Designing an antibody against a DUF1579 protein

How does an antibody cover a surface where aromatic rings and charged groups lie side by side? Rings generally favor burial, while charges are costly to remove from water unless they find a partner. This site, formed mostly by strands of a DUF1579 domain-containing protein from Actinomycetes, makes both demands. All structures and outcomes here come from computation, not experiment.

Target: MTSNCRSTLFDGGANLDEIVFPTKDFSGLTLRLYDTERDEWSLNWVNSLTGRMSPSIVGRFGPNGIGEFHGEEIHQGASVRCRFIWSGITADSARWEQAFSTTGGGWETNWIMDFRRTA

Starting antibody Fv: VH: QVQLVQSGAEVKKPGSSVKVSCKASGGNFDDNPMSWVRQAPGQGLEYLGEVVAIRDKTNYNKKFKGRVTITADKSTSTAYMELSSLRSEDTAVYYCARDDMPLYRGLEPFVYWGQGTMVTVSS VL: DVVMTQSPLSLPVTLGQPASISCRSSQSLVDEYSTNWLNWFQQRPGQSPRRLIYKAMFRSSGVPDRFSGSGSGTDFTLKISRVEAEDVGVYYCMQDYKSPITFGQGTKLEIK

Structure prediction before any mutation:
Amino acid sequence: MTSNCRSTLFDGGANLDEIVFPTKDFSGLTLRLYDTERDEWSLNWVNSLTGRMSPSIVGRFGPNGIGEFHGEEIHQGASVRCRFIWSGITADSARWEQAFSTTGGGWETNWIMDFRRTA
Amino acid sequence: QVQLVQSGAEVKKPGSSVKVSCKASGGNFDDNPMSWVRQAPGQGLEYLGEVVAIRDKTNYNKKFKGRVTITADKSTSTAYMELSSLRSEDTAVYYCARDDMPLYRGLEPFVYWGQGTMVTVSS
Amino acid sequence: DVVMTQSPLSLPVTLGQPASISCRSSQSLVDEYSTNWLNWFQQRPGQSPRRLIYKAMFRSSGVPDRFSGSGSGTDFTLKISRVEAEDVGVYYCMQDYKSPITFGQGTKLEIK
């Protein structure tokens, strides 16, 4: 759970979390939305410095309950692919993993977060 | 690729001020924090503070409060660090360092470093 | 301020052998999401620092896989599985969990 809590909205069709960067005095929001027609979730990221939403990333949960999401960005002239994984989901916990891949490279995990329900 | 190029070496007298520049190219200057770190000869690294240009937002190490001013000029993609009331113990190499904010979720600290600027404070 | 204490301060190593550097913080650096806000930097002689490891265990781009980071809370370790000549330099841990950002005092790695 972020220090500013995660919410379940739209009867489970949306959720929101906030990540605070401890020494930088800014934060980011992630809004996750379920698209009923496509049976997909979108991830929508914005940081408090710009207030501008990044392009959506889409993904689905597989039969094993693992959610996998993919996006792409051009970062300093190079193509970088993004992968986010939700896993280990219980009533009170979940794991989030982030990985990047450069052209021709494998996935390199660069952030792991354990979420716990607190209230 | 992001590059940070700093201004040249300076020799200063005690009690004066120095202003070091750090020009960024190849990247999003406005959104990424730019920090200043110094290293006295033969010694370790010491954080001075940072600026985020888009919000004109600064954070300073309390040790240098009142003596350090960090600014940014978005039009030239240049950050500045000014240290006043110089003492001999301020003799150091001064580095700028920039974070990297990926498009999606995250921030990576101190990914890019300038070449350093030697500031010598002597009588 | 969070005090970062490294050991050893001087580390002579035989080429091709492993090396291990310890960093201890005066306060916990792990947050409620199990993220450890601890970083490792390398400074080769006459060069600017270079980030090796962030969030305690993830290698920066271009860093060889012989470098690895581990630890949580207050105790952290940087390991080099096989030291090469290019690894000579000073290694610093740095925390970015509590303001102000603070560094360890450094560990000088030398080939003996």
């Amino acid at each position: 759970m972020t220090s500013n809590c995660r919410s379940t909205l739209f009867d489970g069709g949306a959720n929101l979390d906030e990540i605070v960067f401890p020494t930088k005095d800014f934060s980011g929001l992630t809004l996750r939305l379920y698209d009923t027609e496509r049976d997909e979730w979108s991830l929508n990221w914005v940081n408090s410095l710009t207030g501008r939403m990044s392009p959506s990333i889409v993904g689905r949960f597989g039969p094993n309950g693992i959610g996998e999401f993919h996006g792409e960005e051009i970062h300093q002239g190079a193509s970088v692919r993004c992968r986010f994984i939700w896993s280990g989901i219980t009533a009170d916990s979940a794991r989030w993993e982030q990985a990047f891949s450069t052209t021709g490279g494998g996935w390199e995990t660069n952030w792991i977060m354990d979420f716990r329900r607190t209230a | 690729q992001v590059q940070l190029v700093q201004s040249g070496a300076e020799v200063k007298k005690p009690g004066s001020s120095v202003k070091v520049s750090c020009k960024a190219s190849g990247g999003n200057f406005d959104d990424n924090p730019m920090s200043w770190v110094r290293q006295a000869p033969g010694q370790g690294l010491e954080y001075l503070g940072e600026v985020v240009a888009i919000r004109d937002k600064t954070n300073y190490n309390k040790k240098f409060k009142g003596r350090v001013t960090i600014t940014a000029d978005k039009s030239t993609s240049t950050a500045y660090m000014e240290l006043s009331s110089l003492r001999s113990e301020d003799t150091a190499v001064y580095y700028c360092a920039r974070d990297d904010m990926p498009l999606y979720r995250g921030l990576e600290p101190f990914v890019y470093w300038g070449q350093g600027t030697m500031v010598t404070v002597s009588s | 301020d969070v005090v970062m204490t490294q050991s050893p301060l001087s580390l002579p190593v035989t080429l091709g052998q492993p090396a291990s550097i310890s960093c201890r913080s005066s306060q916990s650096l792990v947050d409620e999401y199990s993220t450890n806000w601890l970083n490792w930097f390398q400074q080769r002689p006459g060069q600017s620092p270079r980030r090796l490891i962030y969030k305690a265990m993830f290698r920066s781009s271009g860093v060889p896989d012989r470098f690895s980071g581990s630890g949580s809370g207050t105790d952290f370790t940087l390991k080099i599985s096989r030291v090469e000549a290019e690894d000579v330099g000073v290694y610093y841990c740095m925390q970015d969990y509590k303001s102000p950002i603070t560094f360890g005092q450094g560990t000088k790695l030398e080939i003996k």

Antibody residues are marked HC (heavy chain) or LC (light chain) and numbered sequentially along each chain. Each trial is compared with the parent sequence, the best design so far.

What does T to F at LC position 35 do in CDR-L1?

Result: Predicted affinity falls, so threonine stays. The ring packs against target W111, I112 and M113 but gives up threonine's hydrogen bond to W111. CDR-H3 also loses contacts, suggesting that the bulk disturbs the wider fit.

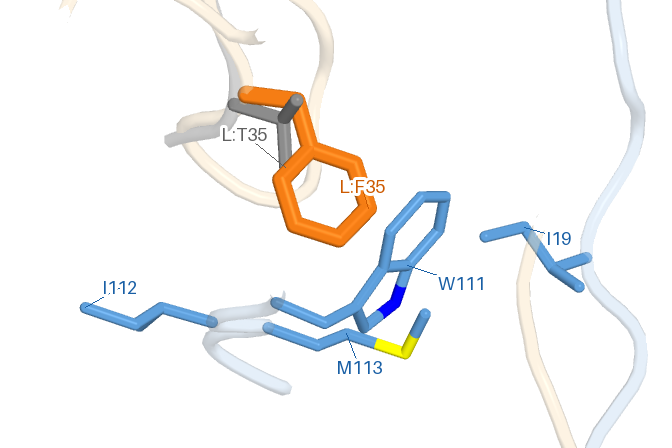
T to F at LC position 35, with the old side chain gray, the new one orange, and target I19, W111, I112 and M113 blue. Each close-up shows one of several predicted models, with close polar atoms joined by dashes; the text follows the consensus of the predictions, so the two can differ.

What about L to E at HC position 103 with D to Y at LC position 96?

Result: The pair ranks better and is carried forward. In CDR-H3, HC E103 keeps leucine's backbone hydrogen bonds and adds a side-chain bond to target S54. In CDR-L3, LC Y96 retains a backbone bond to target T23. Either replacement could be responsible.

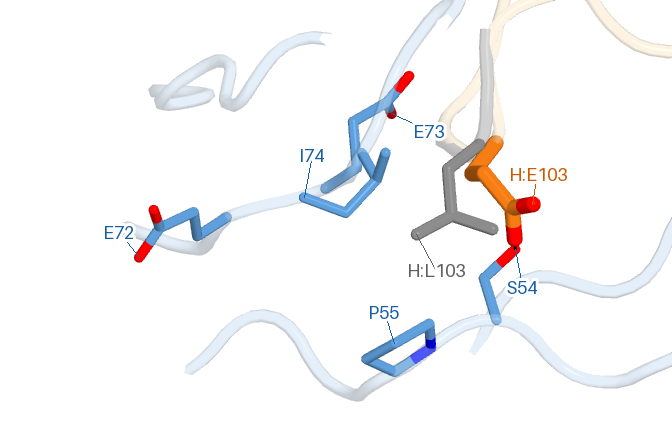
L to E at HC position 103, near target S54, P55 and E73.

How do R to F at HC position 98, E to D at HC position 103 and I to V at LC position 101 fare?

Result: The ranking barely moves, and the parent sequence stays. HC F98 loses a hydrogen bond to target Q76, HC D103 brings its charge near the acidic target E73, and LC V101 loses a marginal contact. These apparent costs leave the tie unexplained.

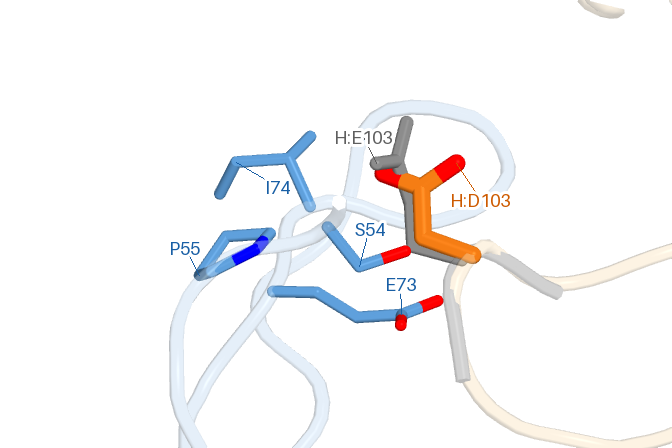
E to D at HC position 103, near target S54 and E73.

What follows from Y to M at HC position 104, T to F at LC position 35 and K to Q at LC position 98?

Result: The design ranks far worse and is dropped. It cannot be placed reliably on the target, so its contacts are unknown. HC Y104 had rested against target residues including P55, I57 and C82 and hydrogen-bonded to the target backbone. Its loss may matter, but LC F35 was already unfavorable alone.

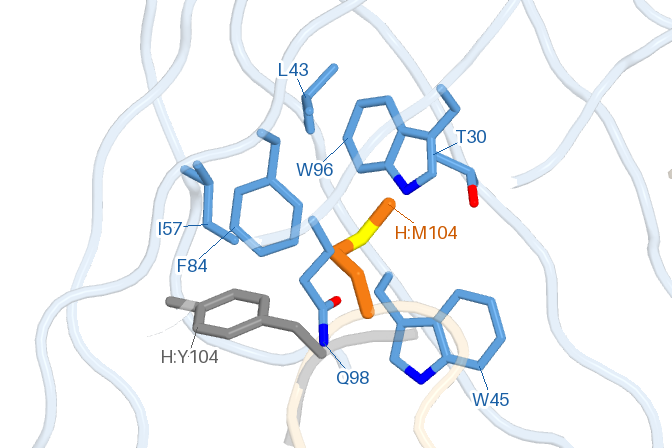
Y to M at HC position 104, with target W45, I57 and F84.

What happens with P to F at HC position 33, in CDR-H1?

Result: Predicted affinity rises, and the replacement is kept. Proline made no lasting contact, whereas phenylalanine reaches target K24, F26 and L49. The ring probably covers an underused nonpolar patch that includes lysine's hydrocarbon stem.

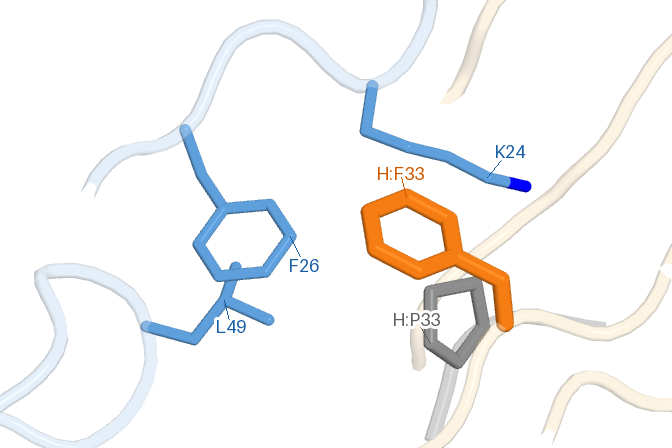
P to F at HC position 33, beside target K24, F26 and L49.

What about D to W at position 31, D to N at position 99 and R to N at position 105, all in HC?

Result: This set ranks worse and is discarded. The replacements remove salt bridges to target R52, K24 and D17, respectively. HC W31 lies against target T50 and R52, and HC N105 still meets target W45 and W96, but packing apparently cannot make up for the lost charge pairing.

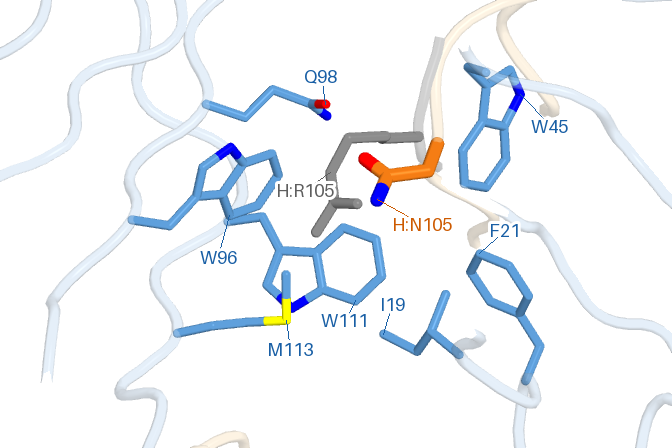
R to N at HC position 105, with target W45, W96 and Q98.

How does L to N at HC position 107, in CDR-H3, fare?

Result: It ranks better and joins the parent sequence. Asparagine stays against target F21 and F26, loses leucine's contact with target K24 and forms no new hydrogen bond to the target. The contacts do not explain the gain.

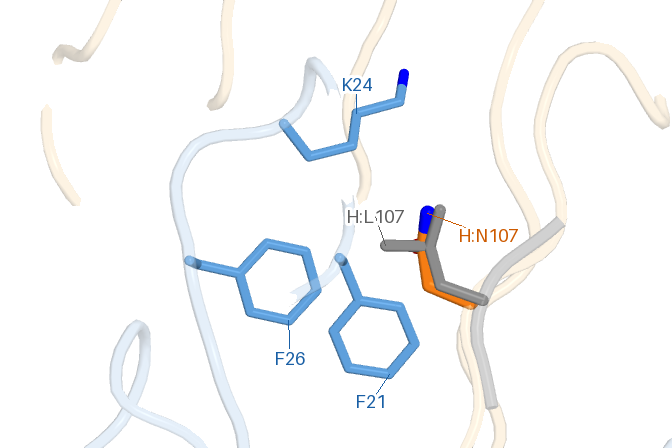
L to N at HC position 107, beside target F21, K24 and F26.

What do D to I at HC position 100 and Y to R at LC position 54 do together?

Result: Predicted affinity falls sharply, and neither is kept. HC I100 still touches target H75 but cannot make aspartate's hydrogen bonds to target H75 and Q76. In the framework, LC R54 only grazes target N110, where tyrosine packed. Both losses may contribute.

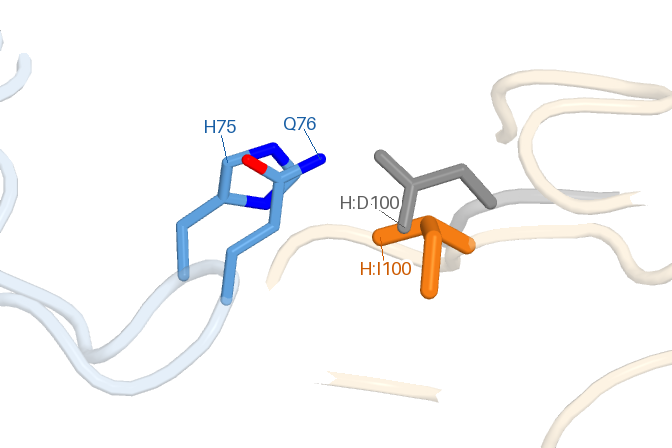
D to I at HC position 100, beside target H75 and Q76.

What comes of R to P at HC position 105 with N to L at HC position 107?

Result: The pair ranks worse and is set aside. Proline keeps contact with target W45 and W96 but loses the salt bridge to target D17 and side-chain hydrogen bonds to target T30 and Q98. Leucine reverses an earlier gain, so proline cannot take sole blame.

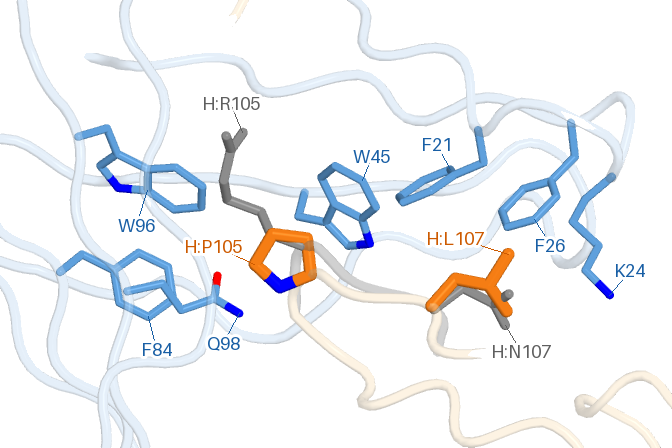
R to P at HC position 105 and N to L at HC position 107, with target F21, F26, W45 and W96.

What does D to E at HC position 100 do?

Result: Predicted affinity falls, so aspartate remains. Glutamate keeps the hydrogen bond to target H75 but loses the one to target Q76. Since the charge is unchanged, side-chain length seems to matter here.

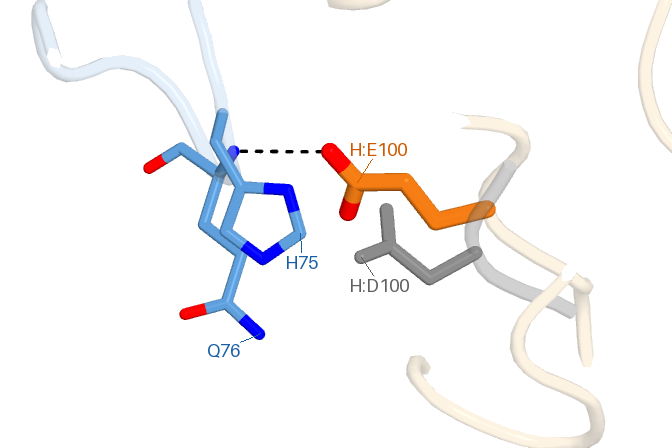
D to E at HC position 100, beside target H75 and Q76.

How about W to M at position 37, K to F at position 98 and I to Q at position 101, all in LC?

Result: The design ranks worse and is dropped. LC M37 still meets target P22 but loses tryptophan's packing against target W111. That may outweigh the new hydrogen bond from LC Q101 to target T23. LC position 98 stays at the fringe of the interface.

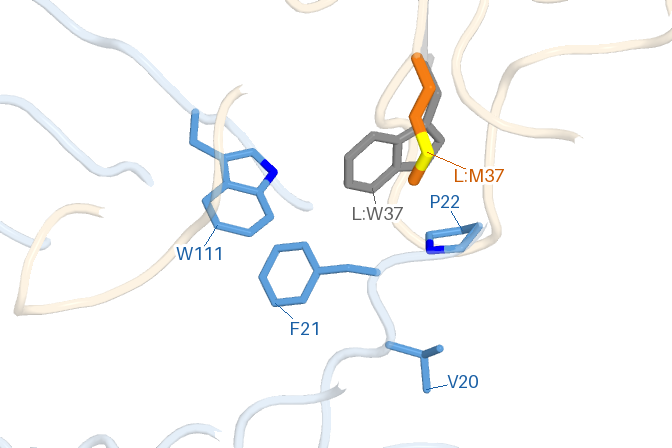
W to M at LC position 37, near target P22 and W111.

What follows from P to F at HC position 102, E to F at HC position 108 and S to H at LC position 61?

Result: Predicted affinity rises, and all are carried forward. HC F102 keeps proline's contact with target F100 and extends to target E73, H75 and V80. HC F108, replacing a scarcely engaged residue, settles against target F100 and N110. In CDR-L2, LC H61 gains a hydrogen bond to target E108. Broader coverage probably helps, though the shares cannot be separated.

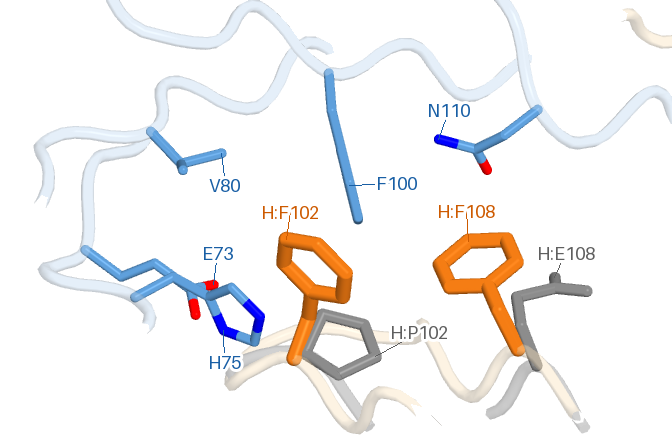
P to F at HC position 102 and E to F at HC position 108, with target H75, V80, F100 and N110.

What happens with N to E at HC position 59, in CDR-H2?

Result: It ranks about the same, and asparagine stays. A hydrogen bond to the backbone of target T23 disappears, so that bond seems to contribute little.

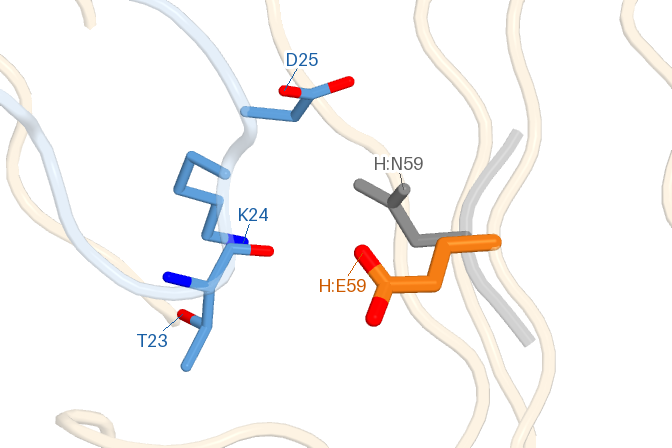
N to E at HC position 59, near target T23, K24 and D25.

And E to S at HC position 103?

Result: Predicted affinity holds roughly steady, leaving the parent sequence in place. Serine hydrogen-bonds to target E73 where glutamate's side chain bonded to target S54. Every residue tried here makes backbone hydrogen bonds, which may explain the tolerance.

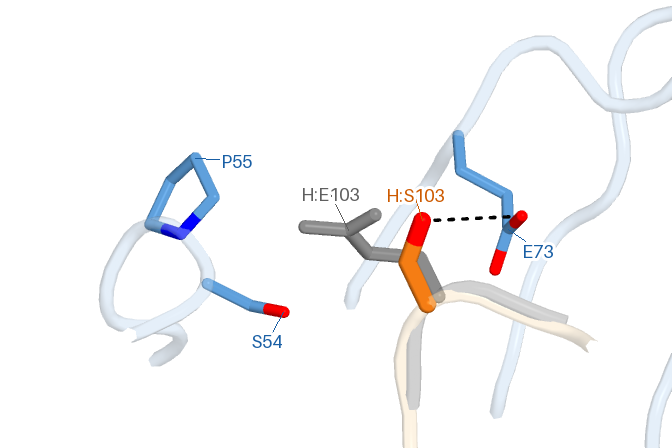
E to S at HC position 103, near target S54, P55 and E73.

How do F to W at HC position 102 and N to F at HC position 107 fare?

Result: The design roughly ties and is not adopted. Tryptophan covers the same residues as before and adds a hydrogen bond to target H75, while HC F107 regains target K24. Hydrogen bonds lost elsewhere may offset these additions.

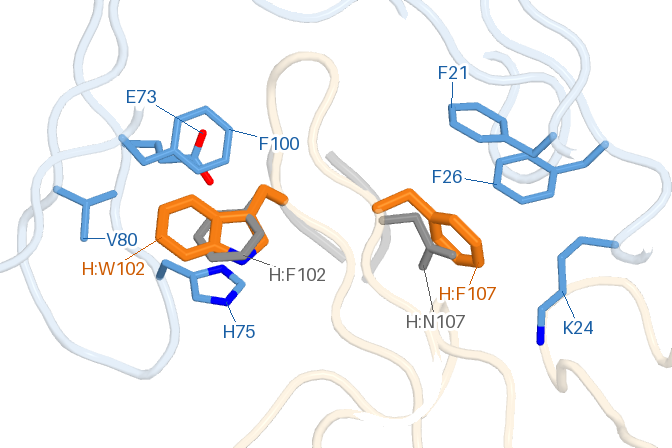
F to W at HC position 102 and N to F at HC position 107, with target K24, F26, H75 and F100.

What about F to T at HC position 33 with Y to D at LC position 96?

Result: The pair ranks worse and is discarded. Threonine only brushes target K24 and no longer reaches target F26 or L49, while LC D96 makes a backbone bond to target T23. Losing the HC ring is a likely cause, since it helped on its own.

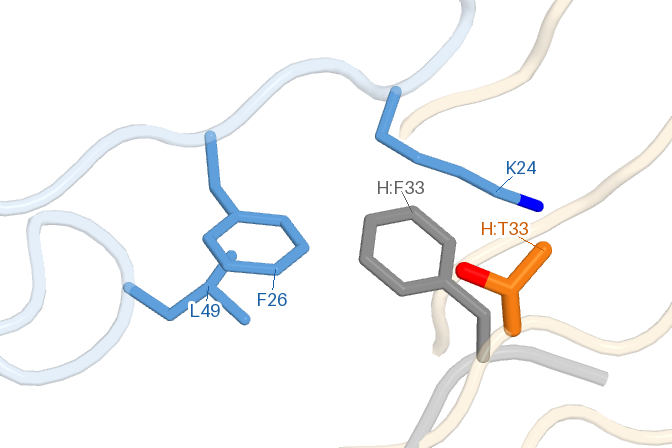
F to T at HC position 33, with target K24, F26 and L49.

What does F to N at HC position 102 do?

Result: Predicted affinity falls, and phenylalanine stays. Asparagine hydrogen-bonds to target E73 and still touches target F100, but loses target H75 and V80. The ring's broad packing appears to be worth more than the new bond.

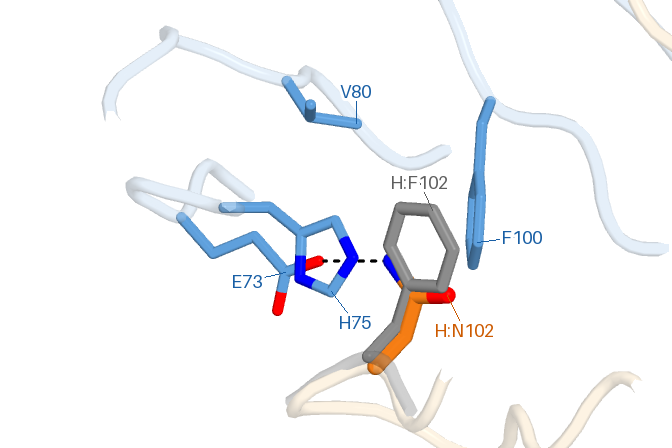
F to N at HC position 102, with target E73, H75, V80 and F100.

The best design ranks far better than the start and has a confidently predicted interface. It carries HC F33, F102, E103, N107 and F108, plus LC H61 and Y96.

Final sequence: VH: QVQLVQSGAEVKKPGSSVKVSCKASGGNFDDNFMSWVRQAPGQGLEYLGEVVAIRDKTNYNKKFKGRVTITADKSTSTAYMELSSLRSEDTAVYYCARDDMFEYRGNFPFVYWGQGTMVTVSS VL: DVVMTQSPLSLPVTLGQPASISCRSSQSLVDEYSTNWLNWFQQRPGQSPRRLIYKAMFRSHGVPDRFSGSGSGTDFTLKISRVEAEDVGVYYCMQYYKSPITFGQGTKLEIK

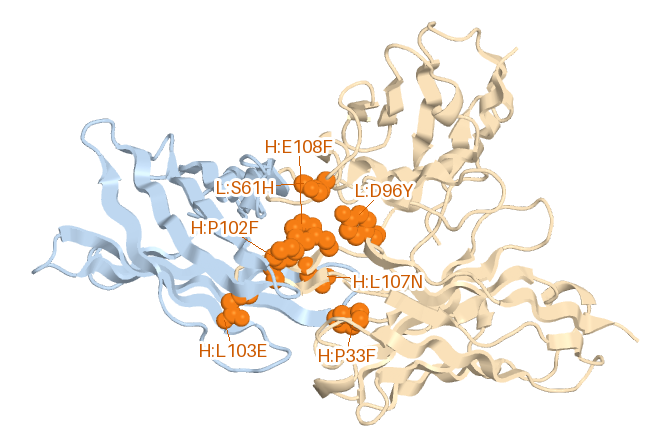
The final complex, with the target pale blue, the antibody pale orange and side chains that differ from the start as orange spheres.

The predictions favor aromatic coverage alongside well-matched polar groups. Phenylalanine suits HC position 33, against target K24, F26 and L49, and HC position 102, against target H75, V80 and F100. HC position 100 prefers a short aspartate beside target H75, HC position 107 asparagine over leucine, and LC position 35 a hydrogen-bonding threonine over phenylalanine. HC positions 59 and 103 tolerate the polar alternatives tried.

Combined replacements give less direct support for the salt bridges from HC D99 and R105 to target K24 and D17, and for rings at HC Y104 and F108 and LC W37, Y54 and H61. The predictions argue against removing those charges, trading well-packed rings for non-aromatic side chains, or enlarging the small polar residues at HC position 100 and LC position 35.